The target is an actinomycete protein containing the allosteric (dimerisation) domain of 2-isopropylmalate synthase, LeuA.

Target sequence: METLKELEYAGYHFEVADASLELLMRAAAGWTQDYFTLESFSVNVGHRSGSGSRAWNEVAVEVETEATVKVQVGDERLEATGRGNGPVNALDAALRSVLEGWFPQLDRLHLTDFKVRVLETRQGTAAVTRVLIDTTNGERTWTTIGVSENIIEASWQALVDSLVYGILHTPA

Starting minibinder: SEEEDEREIRRLRRIIRRFKAFIGFLRDEIEELEDSDDEDEEAIEYLRRRIEKLEKLYDRLEKIVAEIRARRQ

Predicted complex (target, then binder):
Amino acid sequence: METLKELEYAGYHFEVADASLELLMRAAAGWTQDYFTLESFSVNVGHRSGSGSRAWNEVAVEVETEATVKVQVGDERLEATGRGNGPVNALDAALRSVLEGWFPQLDRLHLTDFKVRVLETRQGTAAVTRVLIDTTNGERTWTTIGVSENIIEASWQALVDSLVYGILHTPA
Amino acid sequence: SEEEDEREIRRLRRIIRRFKAFIGFLRDEIEELEDSDDEDEEAIEYLRRRIEKLEKLYDRLEKIVAEIRARRQ
Repeated sequence: METLKELEYAGYHFEVADASLELLMRAAAGWTQDYFTLESFSVNVGHRSGSGSRAWNEVAVEVETEATVKVQVGDERLEATGRGNGPVNALDAALRSVLEGWFPQLDRLHLTDFKVRVLETRQGTAAVTRVLIDTTNGERTWTTIGVSENIIEASWQALVDSLVYGILHTPA
Repeated sequence: SEEEDEREIRRLRRIIRRFKAFIGFLRDEIEELEDSDDEDEEAIEYLRRRIEKLEKLYDRLEKIVAEIRARRQ
């Protein structure tokens, strides 16, 4: 889009989730990525309180997020578990673990930003969570979006788009 | 066949759902730009044009689904 490029060149920035838009347009045209097929994923959040008393304004809390991803790549069924501080990090670790041997491009992809927004407005709609992920391969930076009433599902959507776009546009 | 039609409807419904969510996202971005002190009228107009194109694609996809369903008789 000429106008968007001109605004970005001039230093104007706004959220458009350009990578998710491209993938959506490709899907409408009949394209389907075949890098992997999801069978299931699960996310488990653990909470372990620290022992002993602490100052009233400090609480020792250990939060661990663990994600397990089951996918099919080619003819193989693969499963891995990843850990992180939140759902995106844990899912990212798990998904990269199963895909690493198949797509060396993944080593160049780095998540650089992560935003969650809960949309409560209204017009009679249920609350919706939006997850935006920024990713770079060192030469390109792109934004993806996931939208769902479930934050885990929104995170998954944005993450999958992030990695699919990266694999599609990063030379092996 | 009926199996092919059902598979295509499921595929189209998923795409339609994502189009709707994406259009909603862009409308919220316009609202935020309109609420700012500025001046990004060019950005707002760009986003409005993008929404218009996406709504046309959304409408076409909805019509395709309706046509497939009408054939079920």

Nothing was measured in a lab: every structure and every outcome here was computed.

The first design, F19I+L57A, greatly increased predicted affinity. In the binder's first helix, Phe19 had rested against the target's Leu24 and Ala28, and isoleucine kept only Leu24. In its second helix, Leu57 had packed against the target's Met25, which alanine merely grazed. Smaller side chains may have let the binder settle closer to this target helix, though the edits' shares could not be separated here. This design became the incumbent.

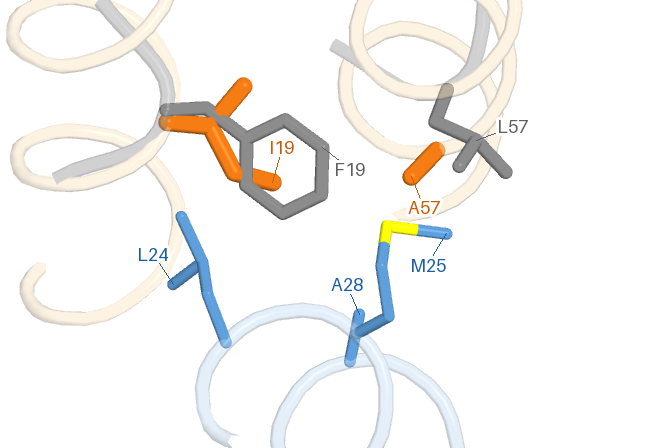
F19I+L57A beside the target's Leu24, Met25 and Ala28, with old side chains gray, new ones orange and target residues blue. In every panel, a dashed line is a polar contact in that particular model; the description keeps to bonds found in a majority of the models.

Y46E was predicted to be tolerated. The binder's Tyr46, in the second helix, had only brushed the target's Asp18, and glutamate found no lasting partner. The ring apparently contributed little in this pose, and the incumbent stayed.

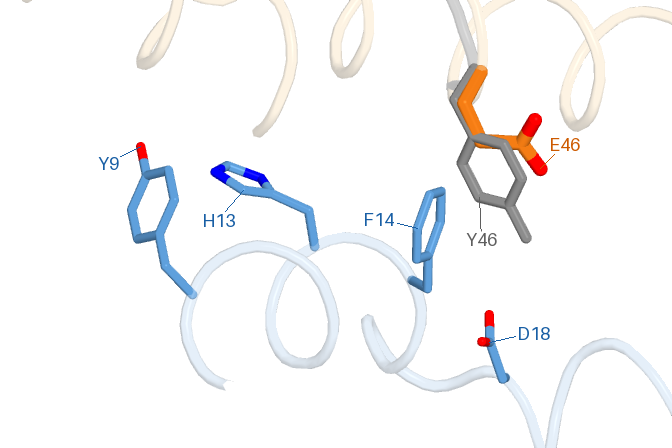
Y46E near the target's Tyr9, His13, Phe14 and Asp18.

With R60I, predicted affinity fell sharply. Further along the second helix, the binder's Arg60 had lightly touched the target's Ala28 and Ala29, and isoleucine lost that touch. So faint a contact hardly explained the drop, although arginine's charge and reach may have suited the end of the target helix.

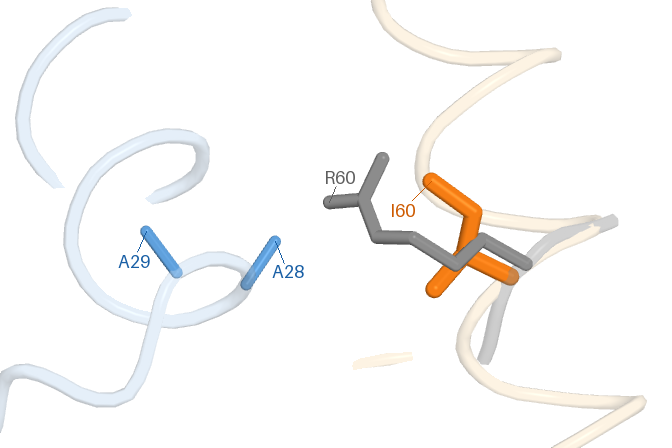
R60I beside the target's Ala28 and Ala29.

R18L+F22I, both in the first helix, was predicted to be severely damaging. The binder's Arg18 had formed a salt bridge with the target's Asp161 and leaned on Leu24, while its Phe22 had nestled among the target's Ala17, Ser20, Leu21, Leu24 and Ile145. The variant had no reliable pose from which to read new contacts. Leucine cannot form that salt bridge, and isoleucine branches close to the backbone, so either edit could have been responsible.

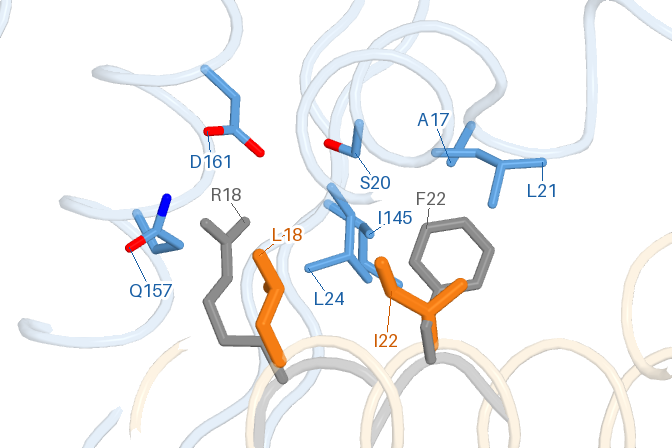
R18L+F22I laid onto the earlier design's pose, among the target's Leu21, Leu24, Ile145 and Asp161.

R60L lowered predicted affinity, though less steeply than R60I. Leucine likewise gave up arginine's light contact with the target's Ala28 and Ala29. It generally suits a helix better than isoleucine does, perhaps softening the loss, but neither supplies a charge.

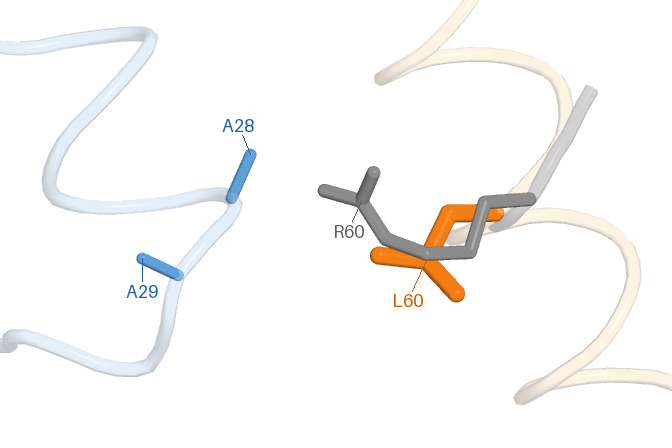
R60L beside the target's Ala28 and Ala29.

For F25L+E42R, the predicted decrease in affinity was large. The binder's Phe25, in the first helix, had bridged the target's loop residue Val16 and strand residues Arg130 and Ile145. Leucine touched Arg130 and Val147 instead, and the backbone of the binder's Gly24 lost its hydrogen bond to Arg130. In the second helix, position 42 went from no steady contact to skimming the target's Leu7. Losing the broad ring seemed the likelier cause, though it was not tested alone.

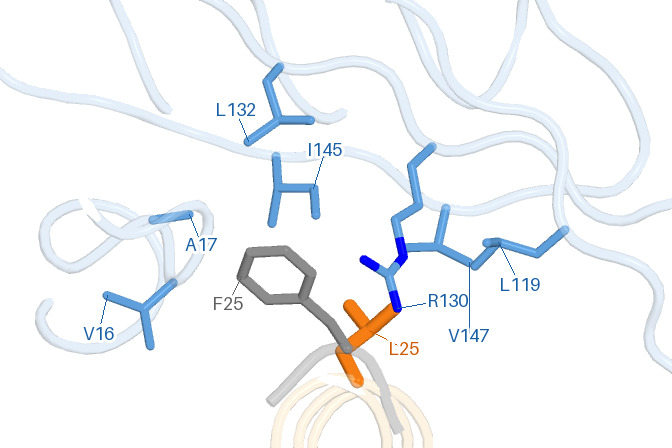
F25L among the target's Val16, Arg130, Ile145 and Val147.

E45W+A57Y, both in the second helix, was predicted to do heavy damage. Neither glutamate nor tryptophan at binder position 45 engaged the target. Tyr57 pressed against the target's Met25 and Ala28, which alanine had scarcely reached. The added contact may have amounted to crowding, but the tryptophan could also have mattered.

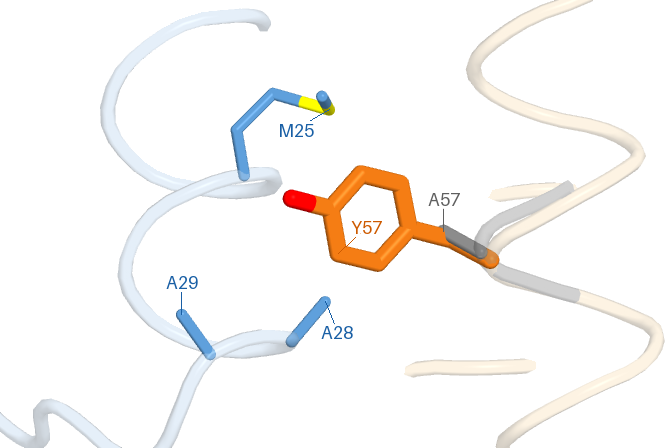
A57Y against the target's Met25, Ala28 and Ala29.

Predicted affinity dropped steeply with I15W. In the first helix, the binder's Ile15 had sat on the target's Ala27 and Ala28, whereas tryptophan spread across Leu24, Ala27 and Thr32. The binder's Arg18 came off Leu24, and its Gly24 lost the hydrogen bond to the target's Arg130. A bulky ring on this shallow alanine surface probably shifted the helix.

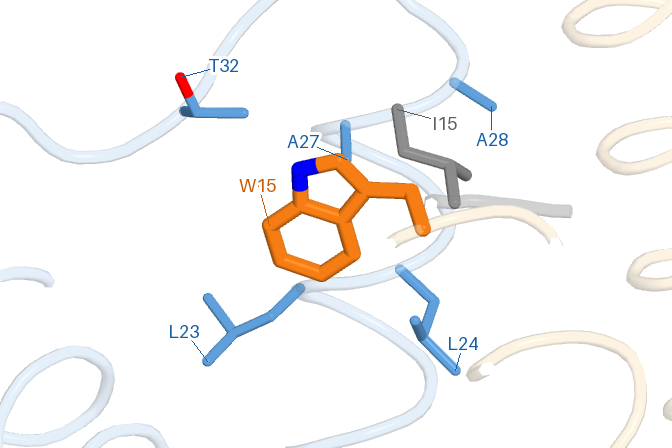
I15W by the target's Leu24, Ala27, Ala28 and Thr32.

I64E was predicted to be advantageous. Neither side chain at this position, late in the binder's second helix, made steady contact with the target, and the binder's Arg18 even lost its packing on the target's Leu24. The contacts did not explain the gain; glutamate may simply have suited the binder's own helix better. This design became the incumbent.

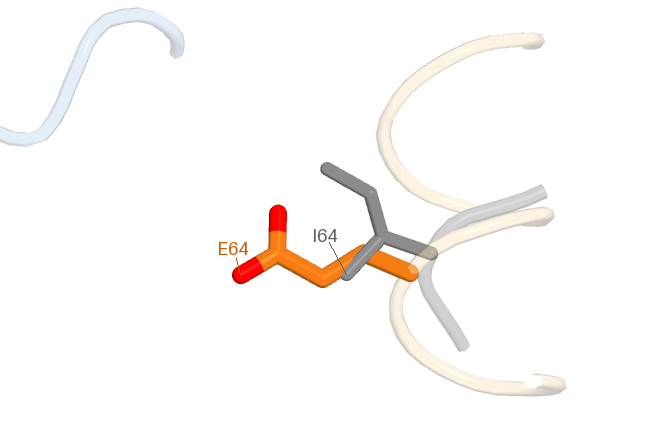
I64E, with no target residue close enough to be drawn.

F25M+E39Y decreased predicted affinity. Methionine at binder position 25 kept the target's Val16, Arg130 and Ile145 but lost Glu15 and Leu132. Position 39, in the loop between the binder's helices, stayed clear of the target before and after. As with leucine, a nonaromatic side chain seemed to cover this site less fully, although again a second edit came with it.

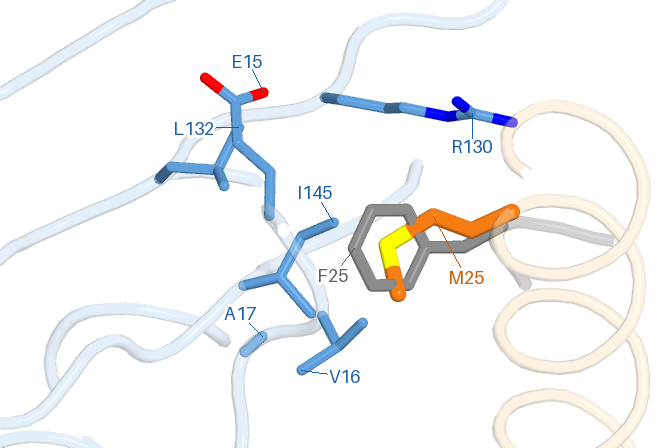
F25M among the target's Glu15, Val16, Arg130, Leu132 and Ile145.

A57L, restoring the original residue, was predicted to be damaging. Leucine packed against the target's Ala28, where alanine had only grazed Met25 and Ala28. The binder gained a hydrogen bond from Arg11 to the target's Ala27 backbone and a salt bridge from Arg50 to the target's Asp18, while its Asp40 left the target's Tyr12. This single edit supported a preference for a small residue at 57, and suggested that alanine had contributed to the first design's gain.

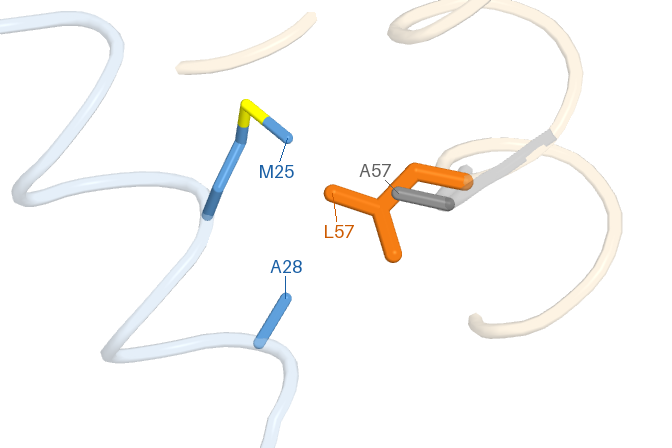
A57L beside the target's Met25 and Ala28.

Predicted affinity rose with R14Y+F22L+E29Q+K53R. In the first helix, the binder's Tyr14 brushed the target's Gln157, where arginine had had no partner. Its Leu22 kept only the target's Leu21 from phenylalanine's wide set of contacts. Its Gln29 hydrogen-bonded to the backbone of the target's Glu15, which glutamate had hardly touched; an amide can donate such a bond and avoids pairing two acids. In the second helix, Arg53 skimmed the target's Leu21 as well as Met25. The binder's Arg18 also regained the target's Leu24 and hydrogen-bonded to Gln157. No single edit could be credited, and all four entered the incumbent.

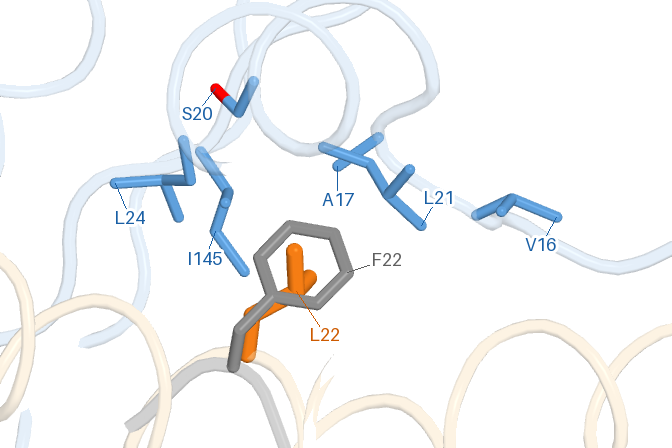
F22L among the target's Ala17, Leu21, Leu24 and Ile145.

R11N+Q29E+A43F+R60M was predicted to be highly damaging. In the first helix, Asn11 lost arginine's faint contacts with the target's Ala27, Trp31 and Thr32, and Glu29 traded the backbone hydrogen bond for a salt bridge to the target's Arg130. In the second, Ala43 had fitted against the target's Tyr12 and Phe14, but phenylalanine lay on Val16, which the binder's Tyr46 no longer held. Met60 grazed the target's Ala28 much as arginine had, without the charge. Crowding at 43 was plausible, but the blame could not be assigned.

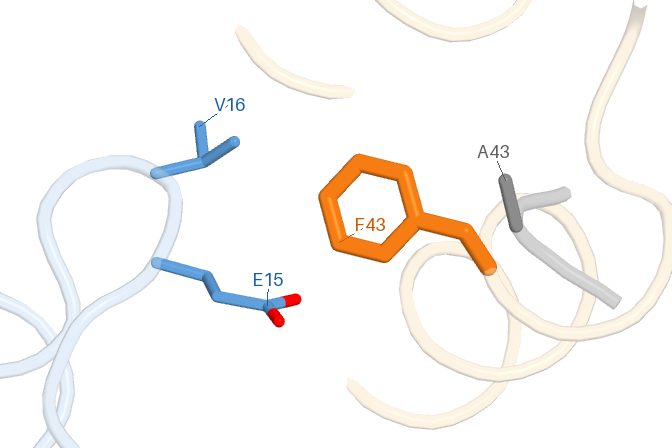
A43F near the target's Glu15 and Val16, with the old binder laid onto the new pose.

R50K left predicted affinity essentially unchanged. In the binder's second helix, lysine lay against the target's Leu21 just as arginine had, suggesting that either long stem served. The incumbent remained.

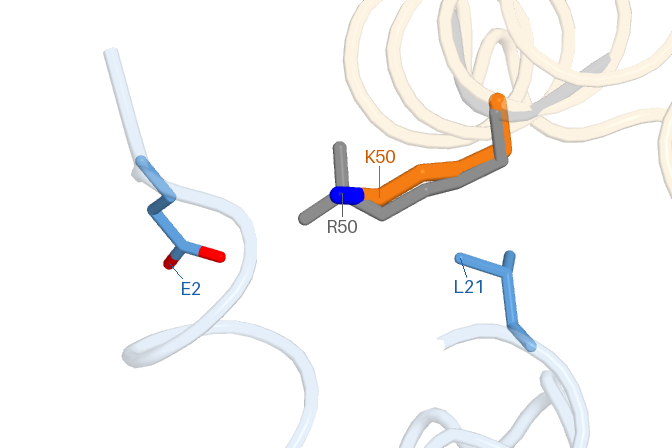
R50K near the target's Glu2 and Leu21.

R50K+R60K was also predicted to be tolerated, and was not carried forward. The binder's Lys50 again rested on the target's Leu21, while its Lys60 turned arginine's light touch into a hydrogen bond with the target's Ala28 backbone. Set beside isoleucine, leucine and methionine, this pointed to a preference for positive charge at 60.

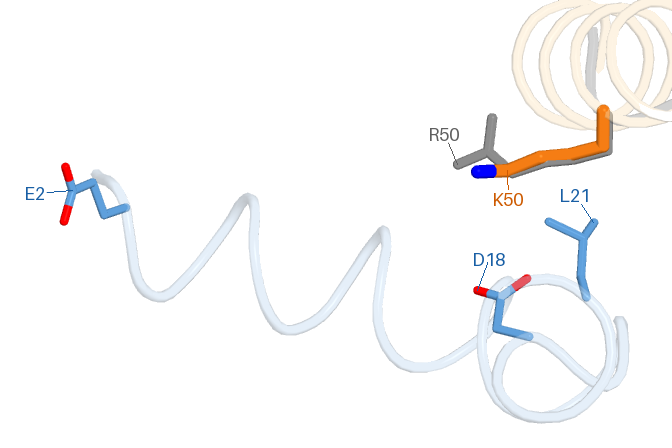
R50K near the target's Glu2, Asp18 and Leu21.

A21L+E32R+R50H+R53E brought a decrease in predicted affinity. The binder's Leu21 and His50 kept their predecessors' partners, the target's Val147 and Leu21 respectively, and its Glu53 only grazed the target's Met25. In the first helix, Glu32 had formed a salt bridge with the target's Arg117, and arginine now placed like charges together. The binder's Arg18 also lost its hydrogen bond to the target's Gln157. Repulsion was the most obvious suspect, though it was not isolated.

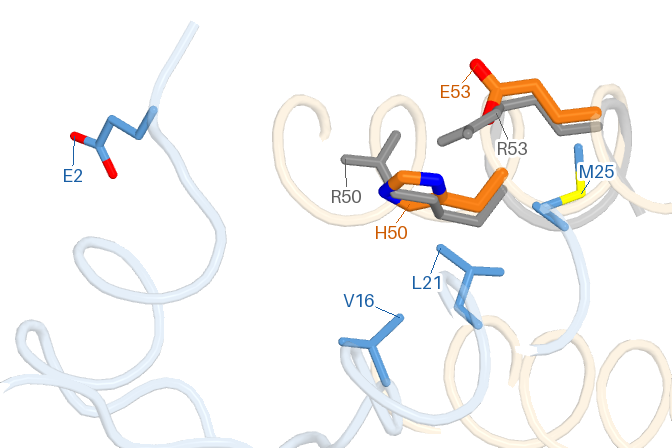
R50H+R53E near the target's Glu2, Val16, Leu21 and Met25.

The best design overall carried R14Y+F19I+F22L+E29Q+K53R+L57A+I64E. It was predicted to be far better than the start, with a confidently modelled interface.

Its sequence: SEEEDEREIRRLRYIIRRIKALIGFLRDQIEELEDSDDEDEEAIEYLRRRIERLEKAYDRLEKEVAEIRARRQ

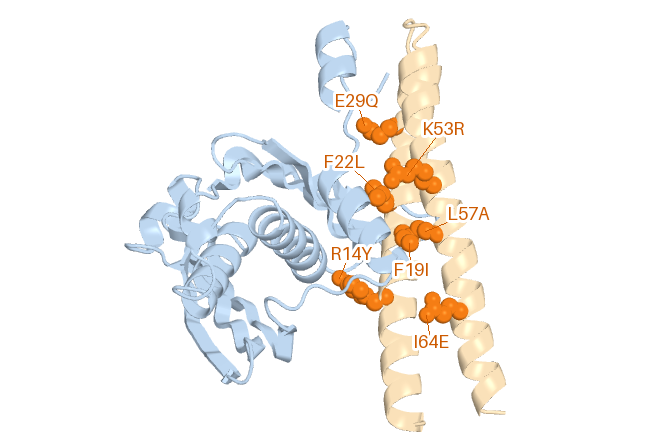
The whole complex, with the target pale blue, the binder pale orange and side chains that differ from the start as orange spheres.

For this target, the predictions favored compact nonpolar side chains against the helix running from Leu21 to Ala28: the binder's Ile15, Ile19, Leu22 and Ala57. They favored an aromatic ring at binder position 25, spanning the target's Val16, Arg130, Leu132 and Ile145, and probably a small residue at 43 against the target's Tyr12 and Phe14.

Around this core, the preferred model paired the binder's Arg18 with the target's Asp161 and Gln157, Asp28 with the target's Arg130, Gln29 with the target's Glu15 backbone, and Glu32 with the target's Arg117, though none was tested alone. Arginine or lysine served at binder positions 50 and 60, and glutamate was preferred to isoleucine at 64. The predictions argued against bulk at 15 and 57, nonpolar residues at 60 and, less certainly, losing the ring at 25 or placing a positive charge at 32.